Designing a minibinder for Haloferax dihydroneopterin aldolase

A phenylalanine projects from a helix of Haloferax dihydroneopterin aldolase, at a site that also includes helical glycines and a neighboring strand. The starting design against this target is a 76-residue minibinder. All structures and outcomes here are computed, not measured.

Target sequence: MVTDPQTACFEAGIKFGTLYHQFAGTPVSPESARSLERAMEESIENQPYCESVSVDILGDALEAELADSTADYTELTGRFMEVEMRIGYEGVTVKTRMEMEDGYPLMKLVSVE

Starting binder: SKRIRLEDFERILRRFAKIEGLSEEEYEEFAYTYANIVGFFDEEFKKLFIKALKKRFKKFANSEEGKEFIKKIEES

The predicted pose of the binder on its target:
């Protein structure tokens, strides 16, 4: 049986892939993080099925990375951010979250309703 | 932690696009997902993603390339 939950999860994975492709590698600093979060959220919320996107760029992780660098910025990657996404697809709402676990950014299913 | 390299997927994804008749935009969307984030999925999410892939893209999932692709996701 193909159910809307599995298809909705597939769409959520696709939308995360789009978000990551668009923004990974973007220069970011602790000072620019807040505005970049808003740009990521607003850009992806315009996509089909995306009901909401919440991005938290981890300032402490950025500061730690920059402590051993001569640069005052680094490139945004999964280890510097937490992303929560709510996707509505054909009557199913999927919430997913990417966050660091044991030193690795891990994308999880939070809920399917 | 095992990321799936884009070049390993590029061969497979081009075949996927041909088998399923994907548009250029559809191909790019799936390529970005597989290259960038599928390696971040936890085990539960991988299982659901694979189920959906097998149901929506049966031709690809049953091909040699599709079986290889699914195995790589399971191993990531």

Each trial mutates the current lead, the best design so far. Mutated residues belong to the binder, and the residues they touch belong to the target.

Trial 1. In helix 3, Ala52 touches target Gln6 and Phe10, while loop residue Phe57 also meets Phe10. What follows from Ala52→Gly and Phe57→Tyr?

Prediction: The modelled interaction gets much stronger, and this becomes the current lead. Gly52 only grazes the target, Tyr57 retains Phe10, and binder Phe49 gains target Gly13. Removing a methyl may let the helices settle closer, though neither mutation is tested alone.

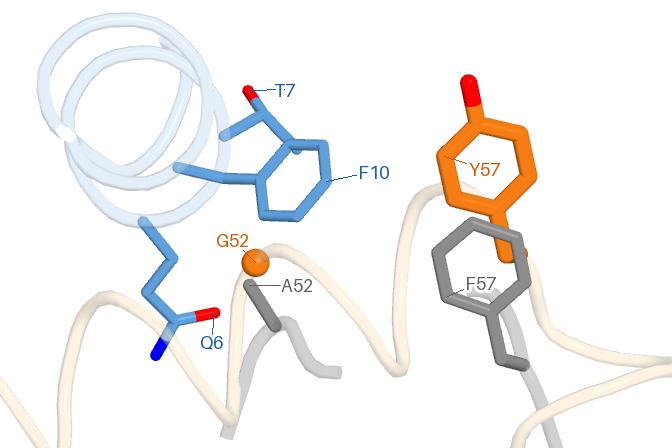
Ala52→Gly and Phe57→Tyr near target Gln6, Thr7 and Phe10, with old side chains gray, new ones orange and target residues blue. Dashes in these pictures mark polar contacts in a single prediction; a bond that most other predictions lack is treated as absent in the text.

Trial 2. Thr33 in helix 2 touches target Ile14 and Gly17, hydrogen-bonding to the Ile14 backbone; Gly52 and Lys55 brush Gln6 and Thr7. How do Thr33→Ala, Gly52→Leu and Lys55→Glu fare?

Prediction: The variant is far inferior by the score and cannot be placed reliably. Alanine lacks the bonding hydroxyl, and leucine may crowd the target helix.

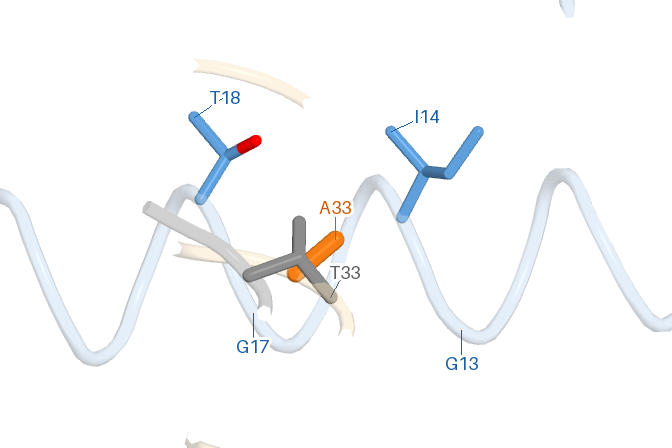
Thr33→Ala beside target Ile14 and Gly17.

Trial 3. Arg3 has no steady contact, Glu29 and Tyr32 in helix 2 touch target Ile14 and His21 respectively, and loop residue Phe41 meets Gly13 and Met107. What about Arg3→Val, Glu29→His, Tyr32→Arg and Phe41→Leu?

Prediction: A weaker binder is expected. Arg32 hydrogen-bonds to His21, but His29 only skims Ile14 and Leu41 loses Gly13. Binder Ile37 and Phe40 also lose contacts, suggesting that looser packing outweighs the new bond.

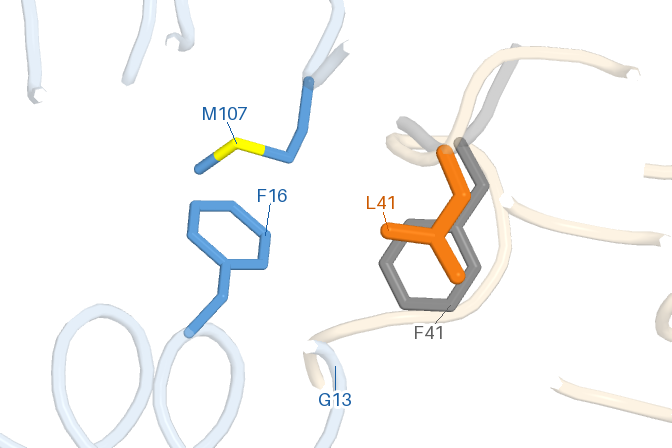
Phe41→Leu near target Gly13, Phe16 and Met107.

Trial 4. Ending helix 2, Gly39 bonds through its backbone to target Tyr104, and Phe40 contacts Tyr20, Met98, Tyr104 and Pro105. Phe49 in helix 3 covers Phe10, Gly13 and Ile14. What do Gly39→Glu, Phe40→Trp and Phe49→Ser do?

Prediction: The modelled interaction gets much weaker, with no dependable arrangement. Tryptophan may overfill its pocket, while serine gives up a broad nonpolar surface.

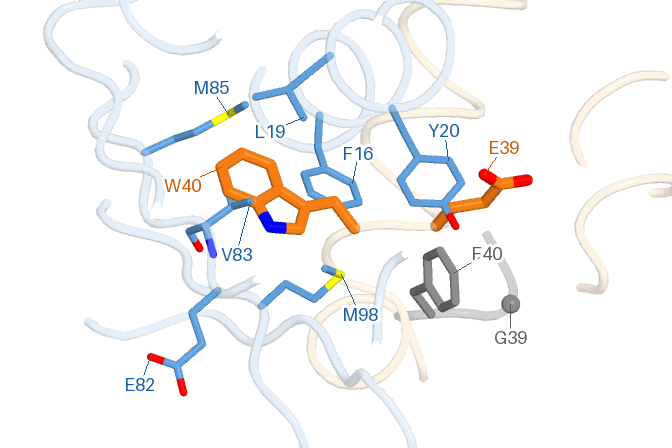
Phe40→Trp and Gly39→Glu, overlaid on the earlier pose, near target Phe16, Tyr20 and Met98.

Trial 5. Loop residue Asp42 pairs backbones with target Met107 and touches Leu106 and Lys108; Gly52 and Lys55 lightly meet Gln6. How do Asp42→Glu, Gly52→Trp and Lys55→Gln compare?

Prediction: By the score, this design is far inferior, and its placement is uncertain. A bulky indole at position 52 plausibly forces the helices apart.

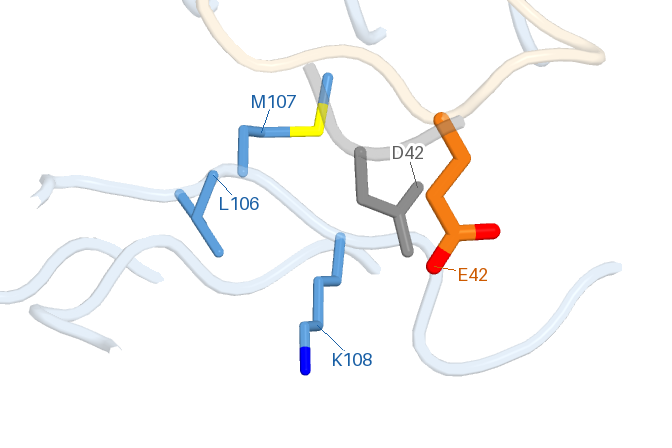
Asp42→Glu beside target Leu106, Met107 and Lys108.

Trial 6. Glu29 and Thr33 rest against target Ile14, and Lys55 grazes Asp4, Gln6 and Thr7. What comes of Glu29→Tyr, Thr33→Tyr and Lys55→Ser?

Prediction: This is expected to be a much weaker binder, and no convincing complex emerges. Position 33 lies close to the target backbone and probably lacks room for a ring.

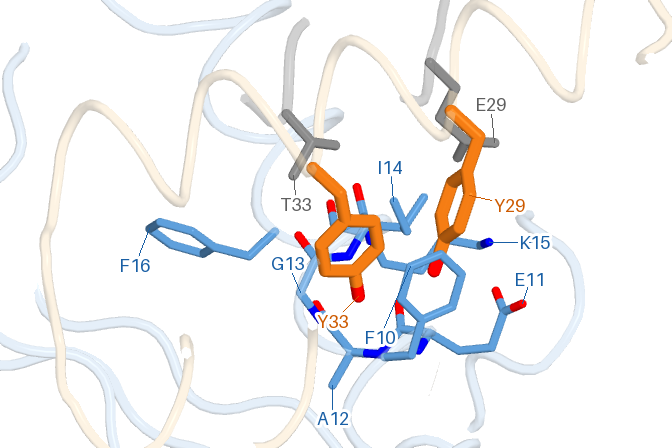
Thr33→Tyr and Glu29→Tyr, overlaid on the earlier pose, near target Phe10 and Ile14.

Trial 7. In helix 2, Phe30 touches target Phe10 and Ile14, and Asn36 touches Tyr20. Asp42 pairs with Met107, while Glu43 has no steady partner. What follows from Phe30→Leu, Asn36→Glu, Asp42→Ser and Glu43→Lys?

Prediction: The design is superior by the score and becomes the current lead. Leu30 keeps Phe10, Glu36 adds His21, and Ser42 adds a hydrogen bond to the Met107 backbone. These polar contacts may help, although no mutation is isolated.

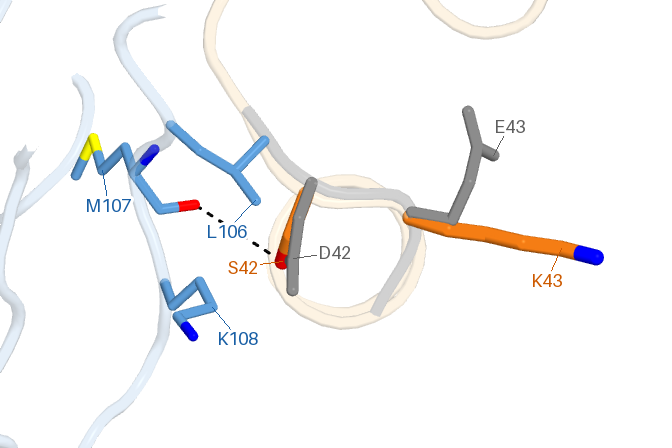
Asp42→Ser and Glu43→Lys with target Leu106, Met107 and Lys108.

Trial 8. Phe41 and Phe49 both touch target Gly13, and Ser42 lies along Leu106 to Lys108. How do Phe41→Met, Ser42→Gly and Phe49→Met fare?

Prediction: The modelled interaction becomes much weaker. Met49 keeps Phe10 and Gly13, but Met41 loses Gly13, and Gly42 retains only the backbone pairing. A more flexible, less well packed loop is a likely cause.

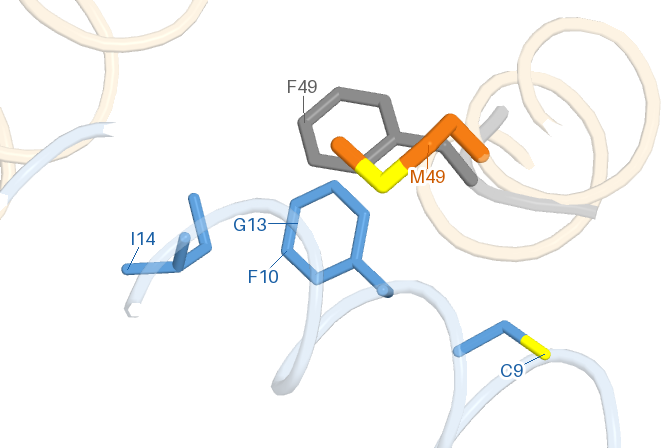
Phe49→Met beside target Phe10, Gly13 and Ile14.

Trial 9. Ile37 in helix 2 touches target Phe16, Gly17 and Tyr20; Phe40 sits among Tyr20, Met98, Tyr104 and Pro105; and Phe45 in helix 3 spans a patch including Cys9 and Met107. What about Ile37→Val, Phe40→Met and Phe45→Leu?

Prediction: A stronger binder is expected, and all three mutations join the current lead. Val37 keeps its partners, Met40 exchanges Met98 and Tyr104 for Phe16, and Leu45 holds Cys9 and Met107. Smaller hydrophobic groups may fit more comfortably, but Ser42 loses its extra hydrogen bond, and contacts alone do not explain the gain.

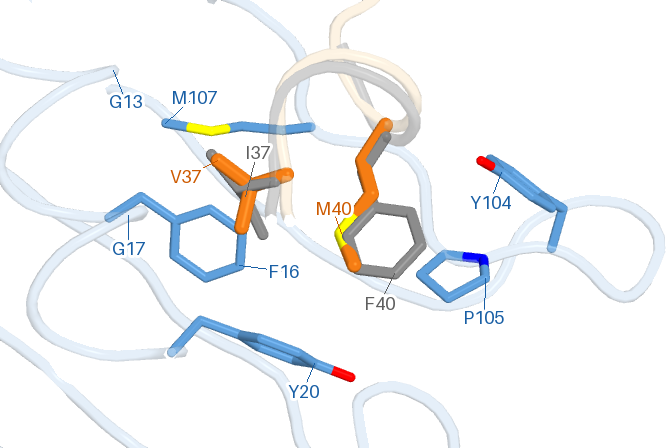
Phe40→Met and Ile37→Val near target Phe16, Tyr20 and Pro105.

Trial 10. Glu36 now hydrogen-bonds to target His21. In helix 3, Leu48 touches Pro5, Gln6 and Cys9, with Lys51 and Gly52 also beside Gln6. What do Glu36→Ala, Leu48→His, Lys51→Ser and Gly52→Ser do?

Prediction: The result is far inferior by the score, without a trustworthy placement. Losing the His21 bond and putting polar groups into close helix packing could both contribute.

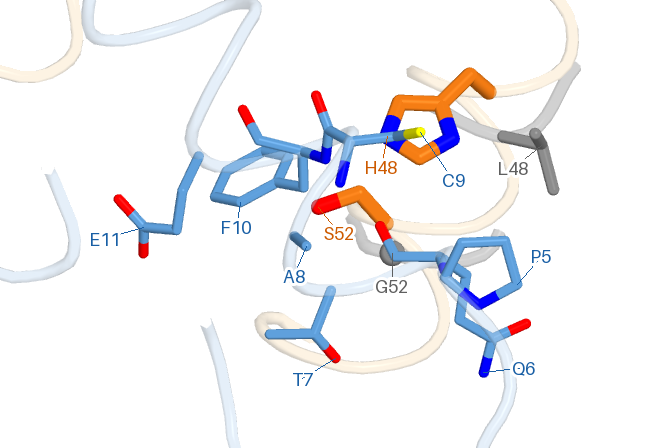
Leu48→His and Gly52→Ser, overlaid on the earlier pose, near target Gln6, Cys9 and Phe10.

Trial 11. Glu29 touches target Ile14, Tyr32 meets His21, Phe49 covers Phe10, Gly13 and Ile14, and Arg56 brushes Phe10. What comes of Glu29→Val, Tyr32→Ala, Phe49→Pro and Arg56→Ile?

Prediction: Much weaker binding is expected, and the complex is poorly defined. Two aromatic surfaces disappear, and proline probably disrupts helix 3.

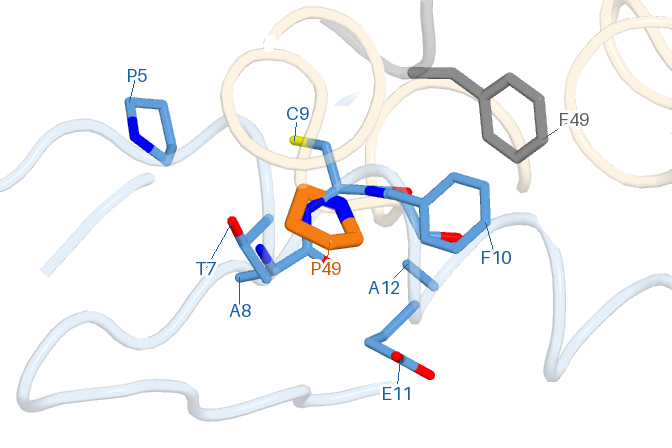
Phe49→Pro, overlaid on the earlier pose, near target Cys9 and Phe10.

Trial 12. Glu29 meets target Ile14, Gly39 bonds to Tyr104, and Phe41 bridges Gly13 and Met107. How do Glu29→Asp, Gly39→Arg and Phe41→Glu compare?

Prediction: The modelled interaction weakens sharply, leaving no reliable contacts to inspect. Burying a carboxylate in place of the Phe41 ring would likely be costly.

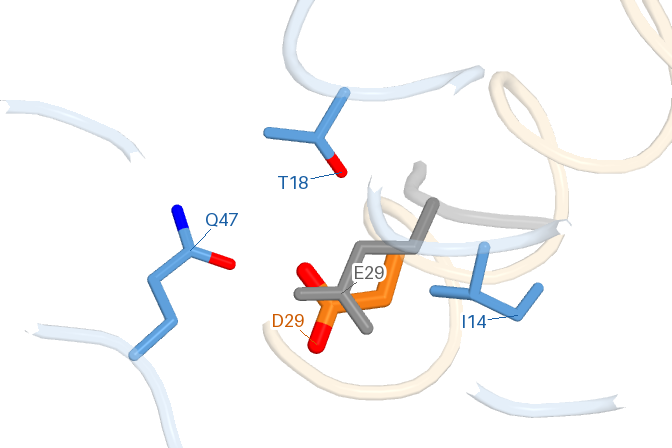
Glu29→Asp, overlaid on the earlier pose, near target Ile14, Thr18 and Gln47.

Trial 13. Glu29 and Phe49 share target Ile14, while Ser42 pairs with Met107 and touches Lys108. What follows from Glu29→Ile, Ser42→Tyr and Phe49→Ser?

Prediction: This variant is far inferior by the score and finds no credible docking. Serine at position 49 probably leaves a gap over the target helix, and tyrosine may crowd the strand.

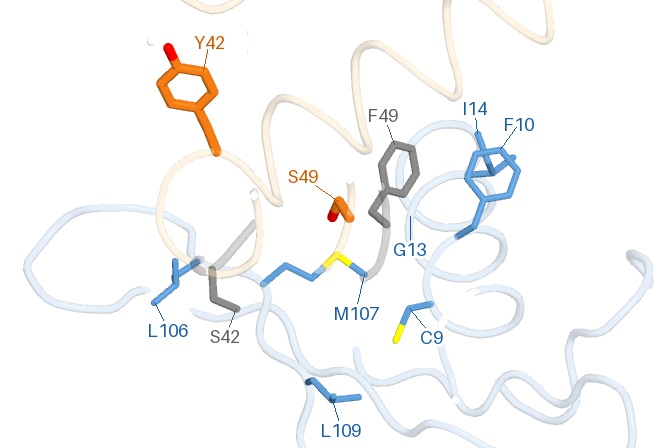
Phe49→Ser and Ser42→Tyr, overlaid on the earlier pose, near target Phe10, Gly13 and Met107.

Trial 14. Glu36 bonds to target His21, and Phe41 lies against Gly13 and Met107. What about Glu36→Lys and Phe41→Ala?

Prediction: A much weaker binder is expected, sitting differently on the target. Lys36 now contacts Gly13 and Met107, while Ala41 meets His21. Removing the ring and reversing the charge may undo what held the earlier orientation.

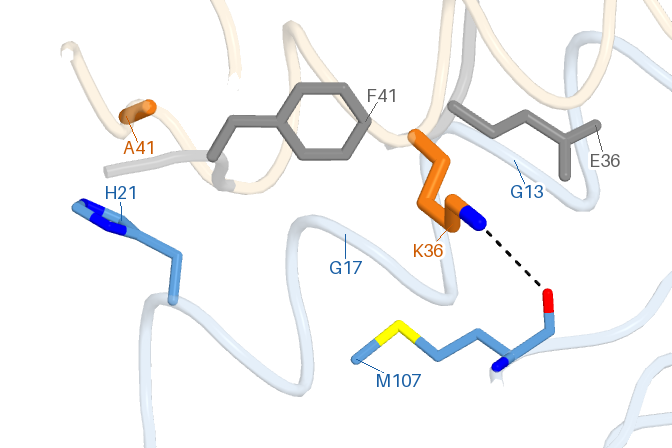
Glu36→Lys and Phe41→Ala near target Gly13, His21 and Met107, with the old binder overlaid on the new pose.

Trial 15. Glu29 and Leu30 touch target Ile14, Leu30 and Leu53 touch Phe10, and Leu45 meets Cys9 and Met107. How do Glu29→Val, Leu30→Tyr, Leu45→Glu and Leu53→Ile fare?

Prediction: By the score the design is much inferior, and its position is unresolved. A charge in the nonpolar patch around position 45 is a plausible cause.

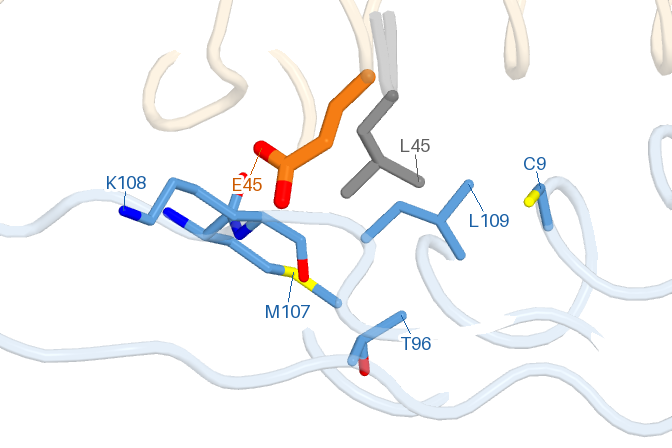
Leu45→Glu, overlaid on the earlier pose, near target Cys9 and Met107.

Trial 16. Leu45 contacts target Cys9 and Met107, and Gly52 skims Gln6, Thr7 and Phe10. What do Leu45→Trp and Gly52→Leu do?

Prediction: The modelled interaction gets far weaker, with no well-defined complex. Both mutations add bulk beneath helix 3 and may lift it off the target.

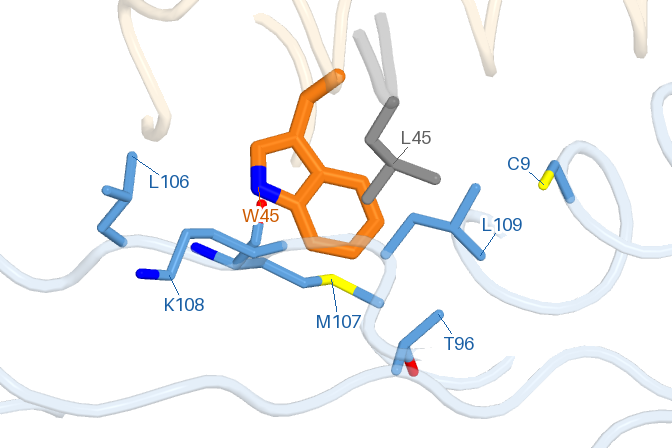
Leu45→Trp, overlaid on the earlier pose, near target Cys9, Thr96 and Met107.

The best design comes from trial 9 and also carries the mutations of trials 1 and 7. It is expected to be a much stronger binder than the start, with a confidently modelled interface.

Final binder: SKRIRLEDFERILRRFAKIEGLSEEEYEELAYTYAEVVGMFSKELKKLFIKGLKKRYKKFANSEEGKEFIKKIEES

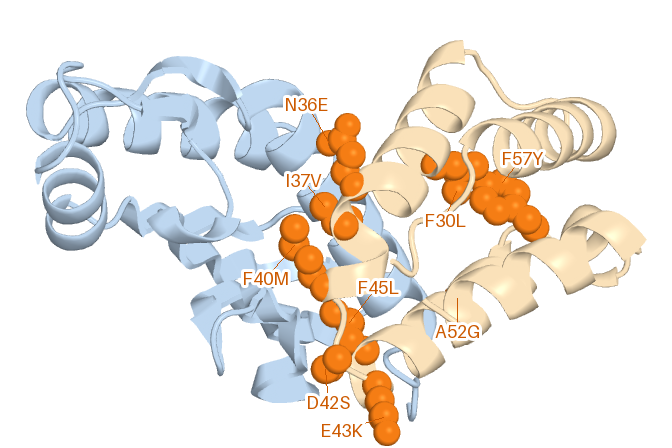
The final complex, with the target pale blue, the binder pale orange and side chains that differ from the start as orange spheres.

The predictions favor a close-fitting hydrophobic face. Binder Phe41 and Phe49 cover target Gly13, while binder Leu30, Leu53 and Tyr57 surround target Phe10. Moderately sized nonpolar side chains suit binder positions 37, 40, 45 and 48, with glycine at 52 and threonine at 33 where the helices approach closely. Among polar contacts, the predictions favor binder Glu36 beside target His21, the backbone of binder Gly39 bonded to target Tyr104, and the backbones of binder Met40 and Ser42 paired with target Met107.

Because mutations come in groups, lessons about single positions remain inferences. The predictions disfavor bulky side chains at binder positions 33 and 52, tryptophan at 40 or 45, negative charge at 41 or 45, and loss of the aromatic rings at 41 and 49.